Fitting a nanobody to the surface of VapC

A binder for the bacterial ribonuclease VapC faced a chemically mixed site. Its helices and loops placed leucines, isoleucines and prolines, which favor burial away from water, beside histidines, amides and acids, which need water or a polar partner. The problem was to cover the first group without stranding the second. Nothing was measured in a laboratory: every structure and outcome here was computed.

Target sequence: MRVFLLDVNVLIALIDPAHVQHDAAHDWFAAHGKQAWATCPLTENGVLRIVGHPRYPNSPGTPAEVAQLMKGLRILPGYVFWPDNISLLDIEMMDTERLLSSGQVTNSYLLALACAHKGQLATFDRRLVTDAVCGGAQGLHLIG

Starting nanobody sequence: EVQLVESGGGLVQAGGSLRLSCVASGITFGNFWNAWYRQPPGNERDWVATIFGTYTWYADSVKGRFTVSRDNAKNTLYLQMNSLEPEDTATYYCWDLRYYIWGQGTLVTVSS

Numbering ran sequentially along each chain, rather than by an antibody scheme. Every mutation was in the binder, and each variant was made from and compared with the template, meaning the best design up to that point.

In the starting model, the binder's CDR1 loop set Phe32 against target Ile75 and Trp33 against target Ile15. Framework Trp47 and CDR2 residues Thr50 and Trp57 gathered around target Pro17, while the binder's Phe52 and Trp57 covered target Leu69. From CDR3, Leu97 and Tyr100 met target His26.

When tyrosine 55 to leucine and leucine 97 to asparagine were applied, predicted binding went down. Tyr55 in CDR2 had rested against target Glu65, and Leu97 against target His26. The variant could not be placed reliably, so its contacts were unknown. Losing a broad ring at one position or a nonpolar surface at the other may have been responsible. The starting design remained the template.

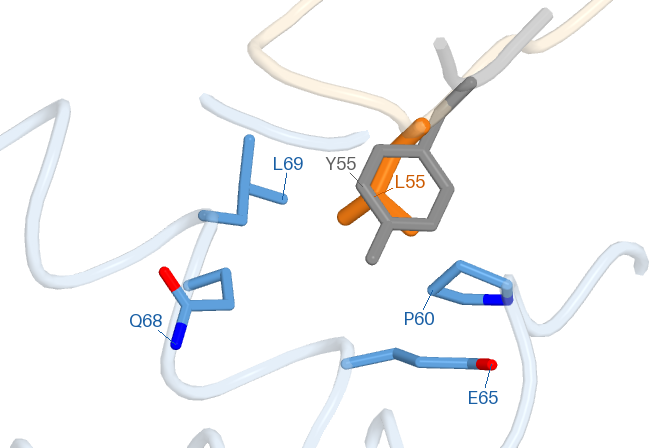
Tyrosine 55 to leucine near target Pro60, Glu65, Gln68 and Leu69, with the old side chain gray, the new one orange and target residues blue. These views use one predicted model apiece and draw its polar contacts as dashes; only those that persist from model to model count as bonds in the text.

The next variant combined tryptophan 57 to leucine, leucine 97 to arginine and tyrosine 100 to arginine. The computed verdict was a loss. Trp57 had spanned target Pro17 and Leu69, and Tyr100 had hydrogen-bonded to target His26 while lying against Phe29 and Ala30. No dependable pose emerged, perhaps because a smaller side chain and two charges replaced so much packing surface. The template stood.

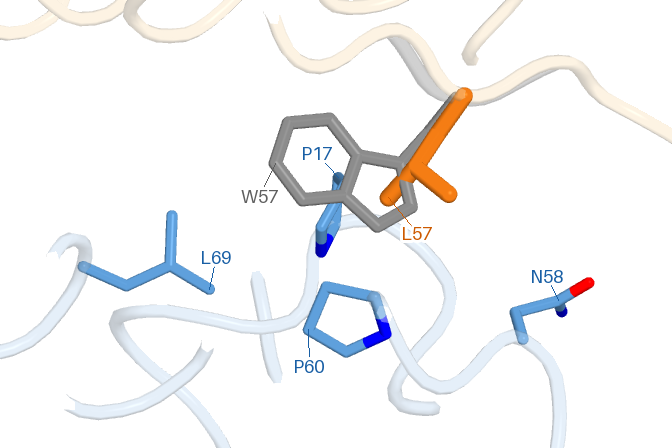
Tryptophan 57 to leucine, overlaid on the template's pose near target Pro17, Asn58, Pro60 and Leu69.

The variant carrying glycine 53 to glutamate and arginine 98 to tyrosine was predicted to associate far more readily than the template. Arg98 in CDR3 had only grazed target Leu76, whereas Tyr98 lay across Ile75, Leu76 and Pro77. A flat ring plausibly suited that nonpolar patch better than a flexible, charged chain. Position 53 in CDR2 made no lasting contact before or after, although its contribution could not be separated. Framework Tyr37 also came to rest against target Asp23. This variant became the template.

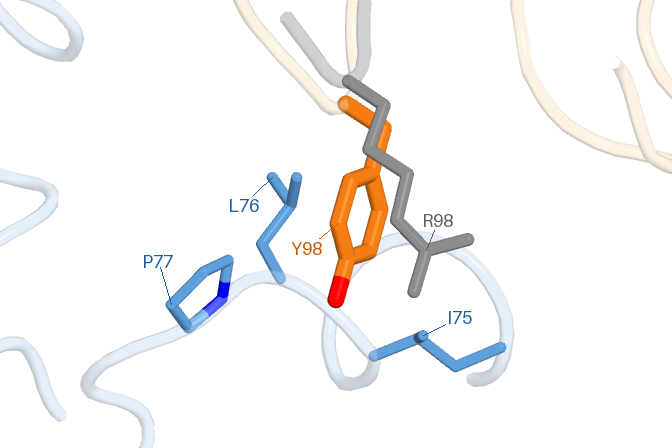
Arginine 98 to tyrosine beside target Ile75, Leu76 and Pro77.

Phenylalanine 52 to serine, together with tyrosine 98 to lysine, made predicted binding much worse. Phe52 had covered target Leu69 and Gly72, where glycine's lack of a side chain lets a ring approach the helix closely. The new pose was uncertain, but small, polar serine and charged lysine seemed poor substitutes for two rings on nonpolar surfaces. Neither mutation was kept.

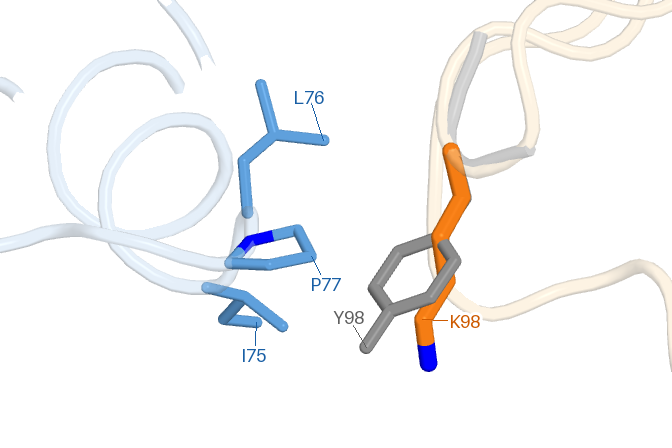
Tyrosine 98 to lysine, overlaid on the template's pose near target Ile75, Leu76 and Pro77.

For phenylalanine 32 to tyrosine, asparagine 34 to valine and tyrosine 98 to arginine, the model expected binding to fall sharply. In this template, Phe32 touched target Gly72, Ile75 and Leu76, while Asn34 in CDR1 had no regular partner. No convincing pose was found. Restoring arginine probably gave up the packing at position 98, and the added hydroxyl at 32 may have lacked a partner. The template was unchanged.

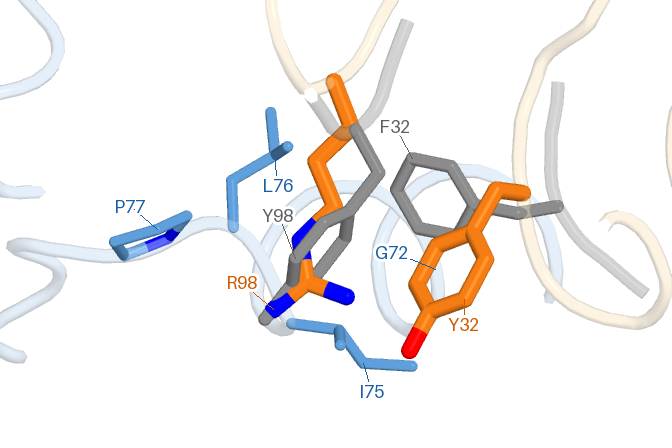
Tyrosine 98 to arginine and phenylalanine 32 to tyrosine, overlaid on the template's pose near target Gly72, Ile75, Leu76 and Pro77.

Swapping in leucine 97 to proline and tyrosine 98 to phenylalanine left a much weaker predicted binder, with no trustworthy pose. Phenylalanine retained the ring that had covered target Ile75, Leu76 and Pro77. Proline, however, restricts the backbone and removes an amide hydrogen, so it may have distorted CDR3 beside target His26. The pair was discarded without revealing whether Tyr98 needed its hydroxyl.

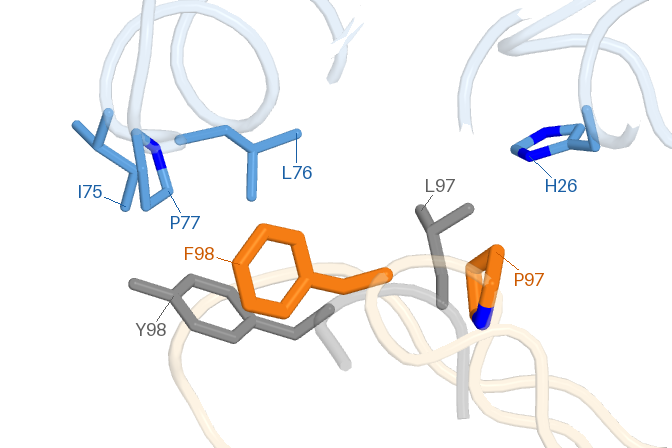
Tyrosine 98 to phenylalanine and leucine 97 to proline near target His26, Ile75, Leu76 and Pro77.

With phenylalanine 32 to glycine, phenylalanine 52 to aspartate and tyrosine 98 to valine applied, predicted binding dropped steeply. These three rings had covered the target from Leu69 to Pro77, and without them the model could not settle on a pose. Glycine and valine offered less surface, and aspartate would be costly to bury against leucine. The template stayed.

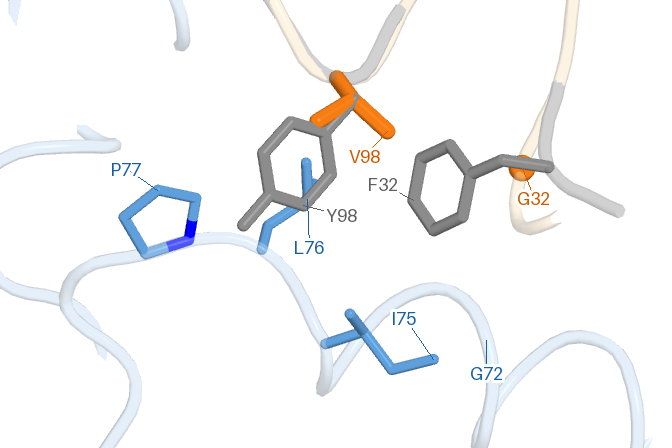
Tyrosine 98 to valine and phenylalanine 32 to glycine, overlaid on the template's pose near target Gly72, Ile75, Leu76 and Pro77.

Another variant brought together phenylalanine 32 to isoleucine, leucine 97 to tyrosine and tyrosine 100 to isoleucine. The predicted verdict was a heavy loss, and its placement was unresolved. Isoleucine could not reproduce Tyr100's hydrogen bond to target His26 or the flat face Phe32 had offered target Ile75, and tyrosine at 97 may have crowded its neighbors. None of these mutations was carried forward.

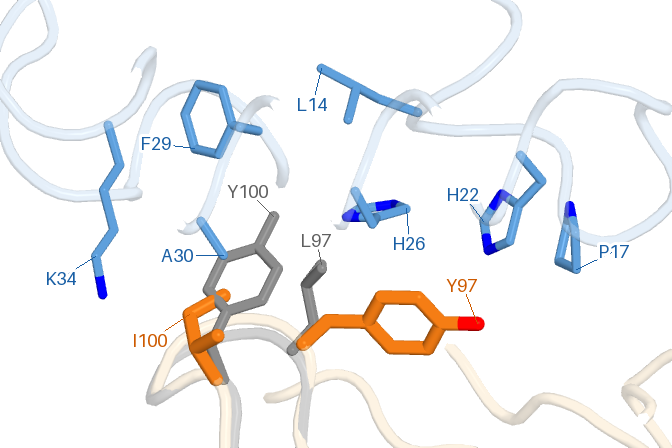
Tyrosine 100 to isoleucine and leucine 97 to tyrosine, overlaid on the template's pose near target His22, His26, Phe29 and Ala30.

The variant bearing threonine 54 to serine, tyrosine 55 to phenylalanine and leucine 97 to methionine was predicted to bind far more readily. Tyr55 had by then lain against target Pro60, Glu65 and Leu69; Phe55 kept those contacts and added Gln68. Shedding the hydroxyl may have let the ring sit more snugly. Met97 met target His26 as leucine had, position 54 in CDR2 stayed without a steady contact, and the binder's Tyr37 lost its packing against target Asp23.

These modest differences did not fully explain so large a gain, and no mutation could be credited alone. All three entered the new template, in which the binder's Glu53 and Tyr37 hydrogen-bonded to target Gln68 and Asp23, respectively.

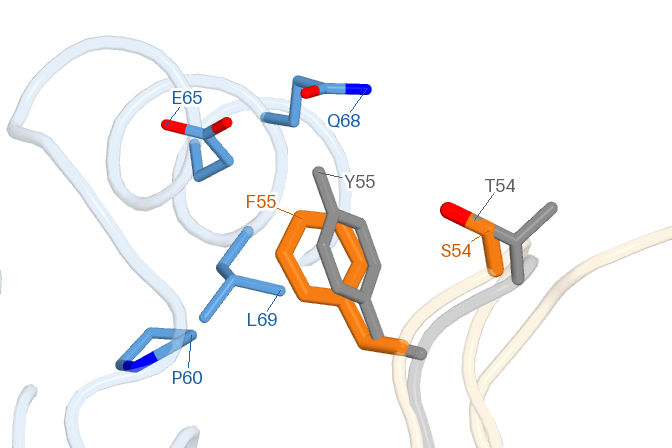
Tyrosine 55 to phenylalanine and threonine 54 to serine near target Pro60, Glu65, Gln68 and Leu69.

Threonine 50 to serine, paired with tyrosine 98 to isoleucine, greatly worsened predicted binding. Ser50 still met target Pro17, but Ile98 merely brushed target Leu76 and no longer reached Ile75 or Pro77. This suggested that position 98 needed a ring's reach as well as nonpolar character, though the methyl lost at 50 could also have mattered. The template was retained.

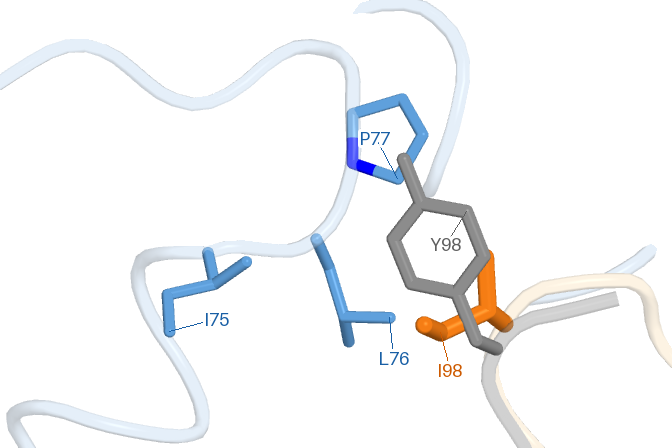
Tyrosine 98 to isoleucine beside target Ile75, Leu76 and Pro77.

For glutamate 53 to serine, methionine 97 to phenylalanine and tyrosine 98 to isoleucine, binding was expected to fall a long way. The pose shifted, Ser53 lost the hydrogen bond to target Gln68, and Ile98 again only skimmed target Leu76. Phe97 reached beyond target His26 to Phe29 and Leu76, but that extra packing apparently did not make up for the losses. The variant was set aside.

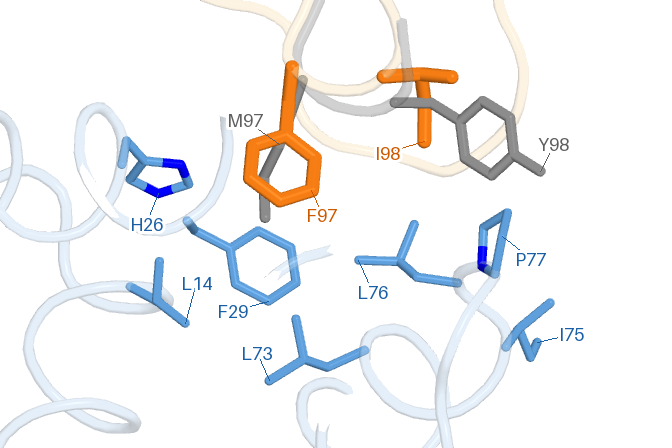
Methionine 97 to phenylalanine and tyrosine 98 to isoleucine near target His26, Phe29, Ile75, Leu76 and Pro77.

Introducing phenylalanine 55 to arginine and tyrosine 100 to aspartate produced a far weaker predicted binder, which the model could not position with confidence. Arginine might in principle have paired with target Glu65, but the ring it replaced had also covered Pro60 and Leu69. Short, charged aspartate seemed equally ill suited to target Phe29 and Ala30. The template held.

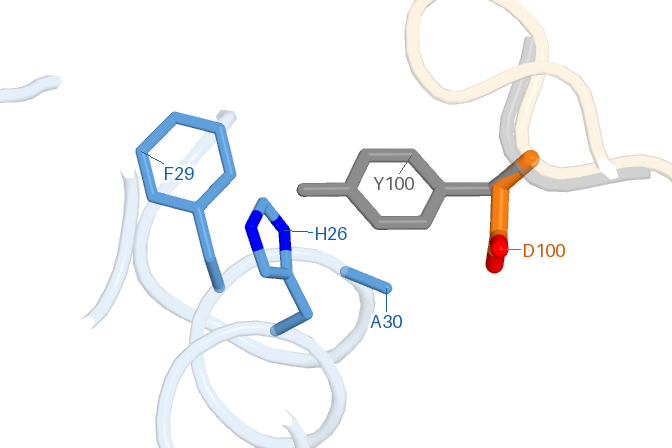
Tyrosine 100 to aspartate, overlaid on the template's pose near target His26, Phe29 and Ala30.

When tryptophan 57 to phenylalanine, methionine 97 to leucine and tyrosine 98 to leucine were applied, predicted binding went down sharply. Phe57 kept target Pro17 and Leu69 and added Pro60, Leu97 added target Leu76 to His26, and the binder's Tyr37 moved its hydrogen bond from target Asp23 to His22. Leu98, like isoleucine, scarcely reached target Leu76. Uncovering Ile75 and Pro77 was the likeliest cost, and the variant was dropped.

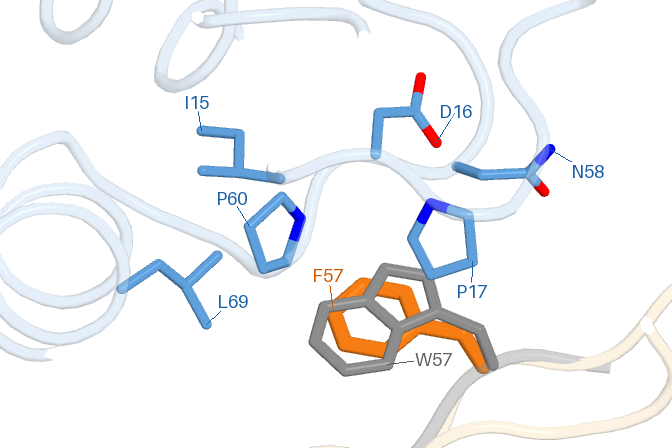
Tryptophan 57 to phenylalanine near target Pro17, Asn58, Pro60 and Leu69.

Glutamate 53 to serine, tryptophan 57 to valine and tryptophan 95 to serine were assessed together. The computed verdict was a large loss. Trp57 had bridged target Pro17 and Leu69, and Trp95 in CDR3 had leaned on target His26; neither replacement held a contact. The binder adopted a different pose, with Ser53 hydrogen-bonding to target His26 instead of Gln68. The two large rings had probably helped fix its orientation, and both stayed in the template.

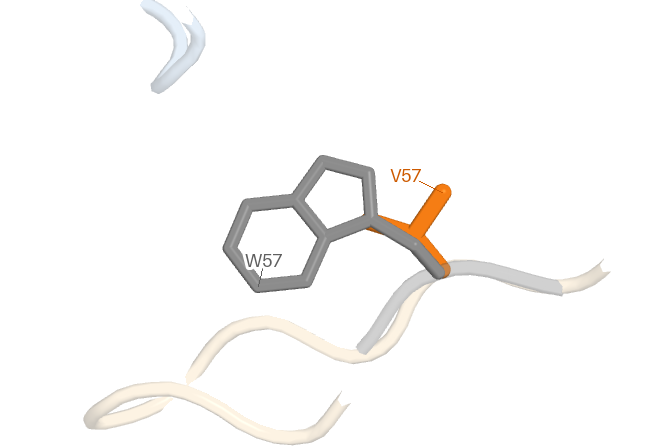
Tryptophan 57 to valine, with the old binder overlaid on the new pose and no target residue close enough to be drawn.

The variant with phenylalanine 32 to isoleucine and methionine 97 to leucine was predicted to associate much less readily. Phe32 had rested on target Ile75 and Leu76, whereas Ile32 hardly met Ile75. Leu97 kept target His26 and again gained Leu76. The lost ring was the more visible explanation, but leucine had also occupied position 97 in the weaker, earlier templates and could have shared the blame. Neither mutation was adopted.

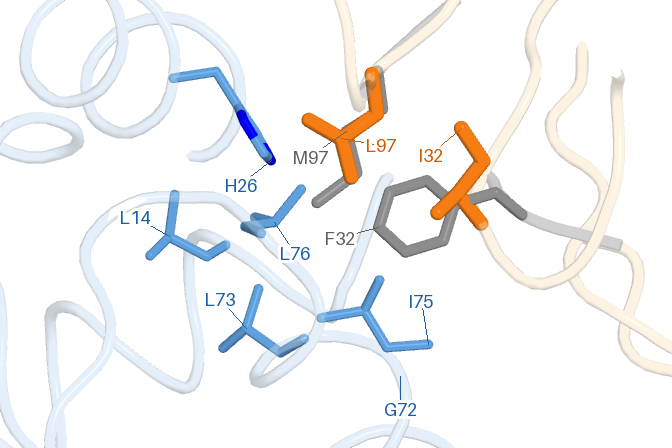
Methionine 97 to leucine and phenylalanine 32 to isoleucine near target His26, Gly72, Ile75 and Leu76.

The combination of threonine 50 to histidine, tryptophan 95 to proline and tyrosine 100 to arginine greatly weakened predicted binding. His50 still touched target Pro17, but Pro95 lost target His26. Arg100 formed salt bridges with target Asp23 and Asp27, while giving up the His26 hydrogen bond and the Phe29 contact. As the pose shifted, the binder's Trp57 gained target Pro60, Phe32 left target Ile75, and Tyr98 traded target Ile75 and Pro77 for Phe29 and Lys34. The new charge pairs apparently did not repay that disruption, and the template stood.

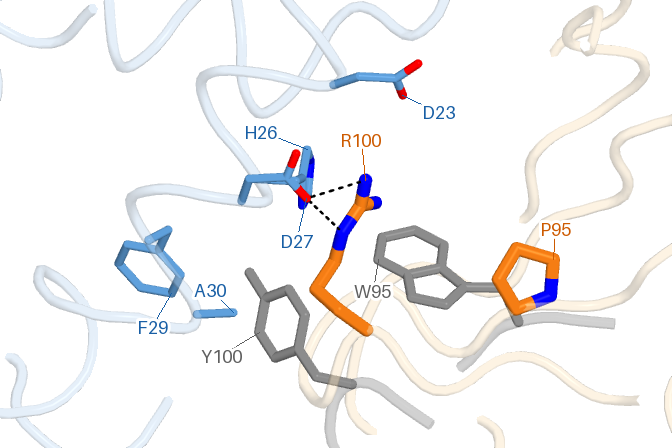
Tyrosine 100 to arginine and tryptophan 95 to proline near target Asp23, His26, Asp27, Phe29 and Ala30.

The best design overall carried glycine 53 to glutamate, threonine 54 to serine, tyrosine 55 to phenylalanine, leucine 97 to methionine and arginine 98 to tyrosine. Its interface was confidently modelled, and its predicted binding was far better than that of the start.

Final nanobody sequence: EVQLVESGGGLVQAGGSLRLSCVASGITFGNFWNAWYRQPPGNERDWVATIFESFTWYADSVKGRFTVSRDNAKNTLYLQMNSLEPEDTATYYCWDMYYYIWGQGTLVTVSS

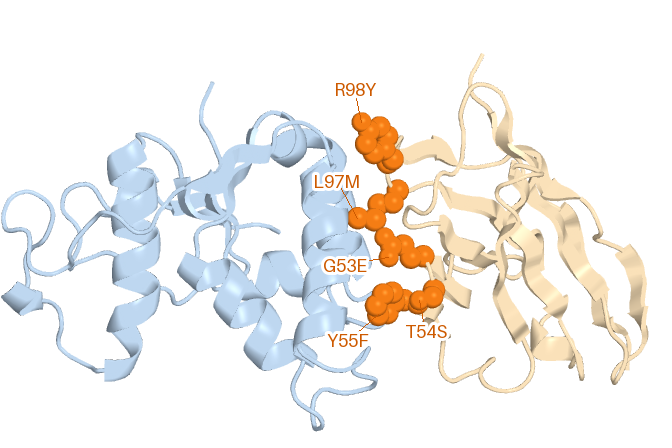
The final complex, with the target pale blue, the binder pale orange and side chains that differ from the start as orange spheres.

The predictions favored broad aromatic cover of this target's nonpolar patches. The binder's Tyr98 and Phe32 covered the region from target Ile75 to Pro77, where aliphatic replacements fell short. Its Trp33, Phe52, Phe55 and Trp57 surrounded target Leu69, while Trp47, Thr50 and Trp57 enclosed target Pro17. Target His26 was best served by Trp95, a flexible Met97 and Tyr100, which supplied both packing and a hydrogen bond. Neutral polar groups and charges found other partners, with the binder's Tyr37, Glu53 and Lys63 hydrogen-bonding to target Asp23, Gln68 and Asn58, respectively.

Because mutations always came in groups, these preferences remained inferences. Taken together, the predictions argued against shrinking the contact rings, putting proline at CDR3 positions 95 or 97, and replacing packing side chains with charged ones, even where a salt bridge was available.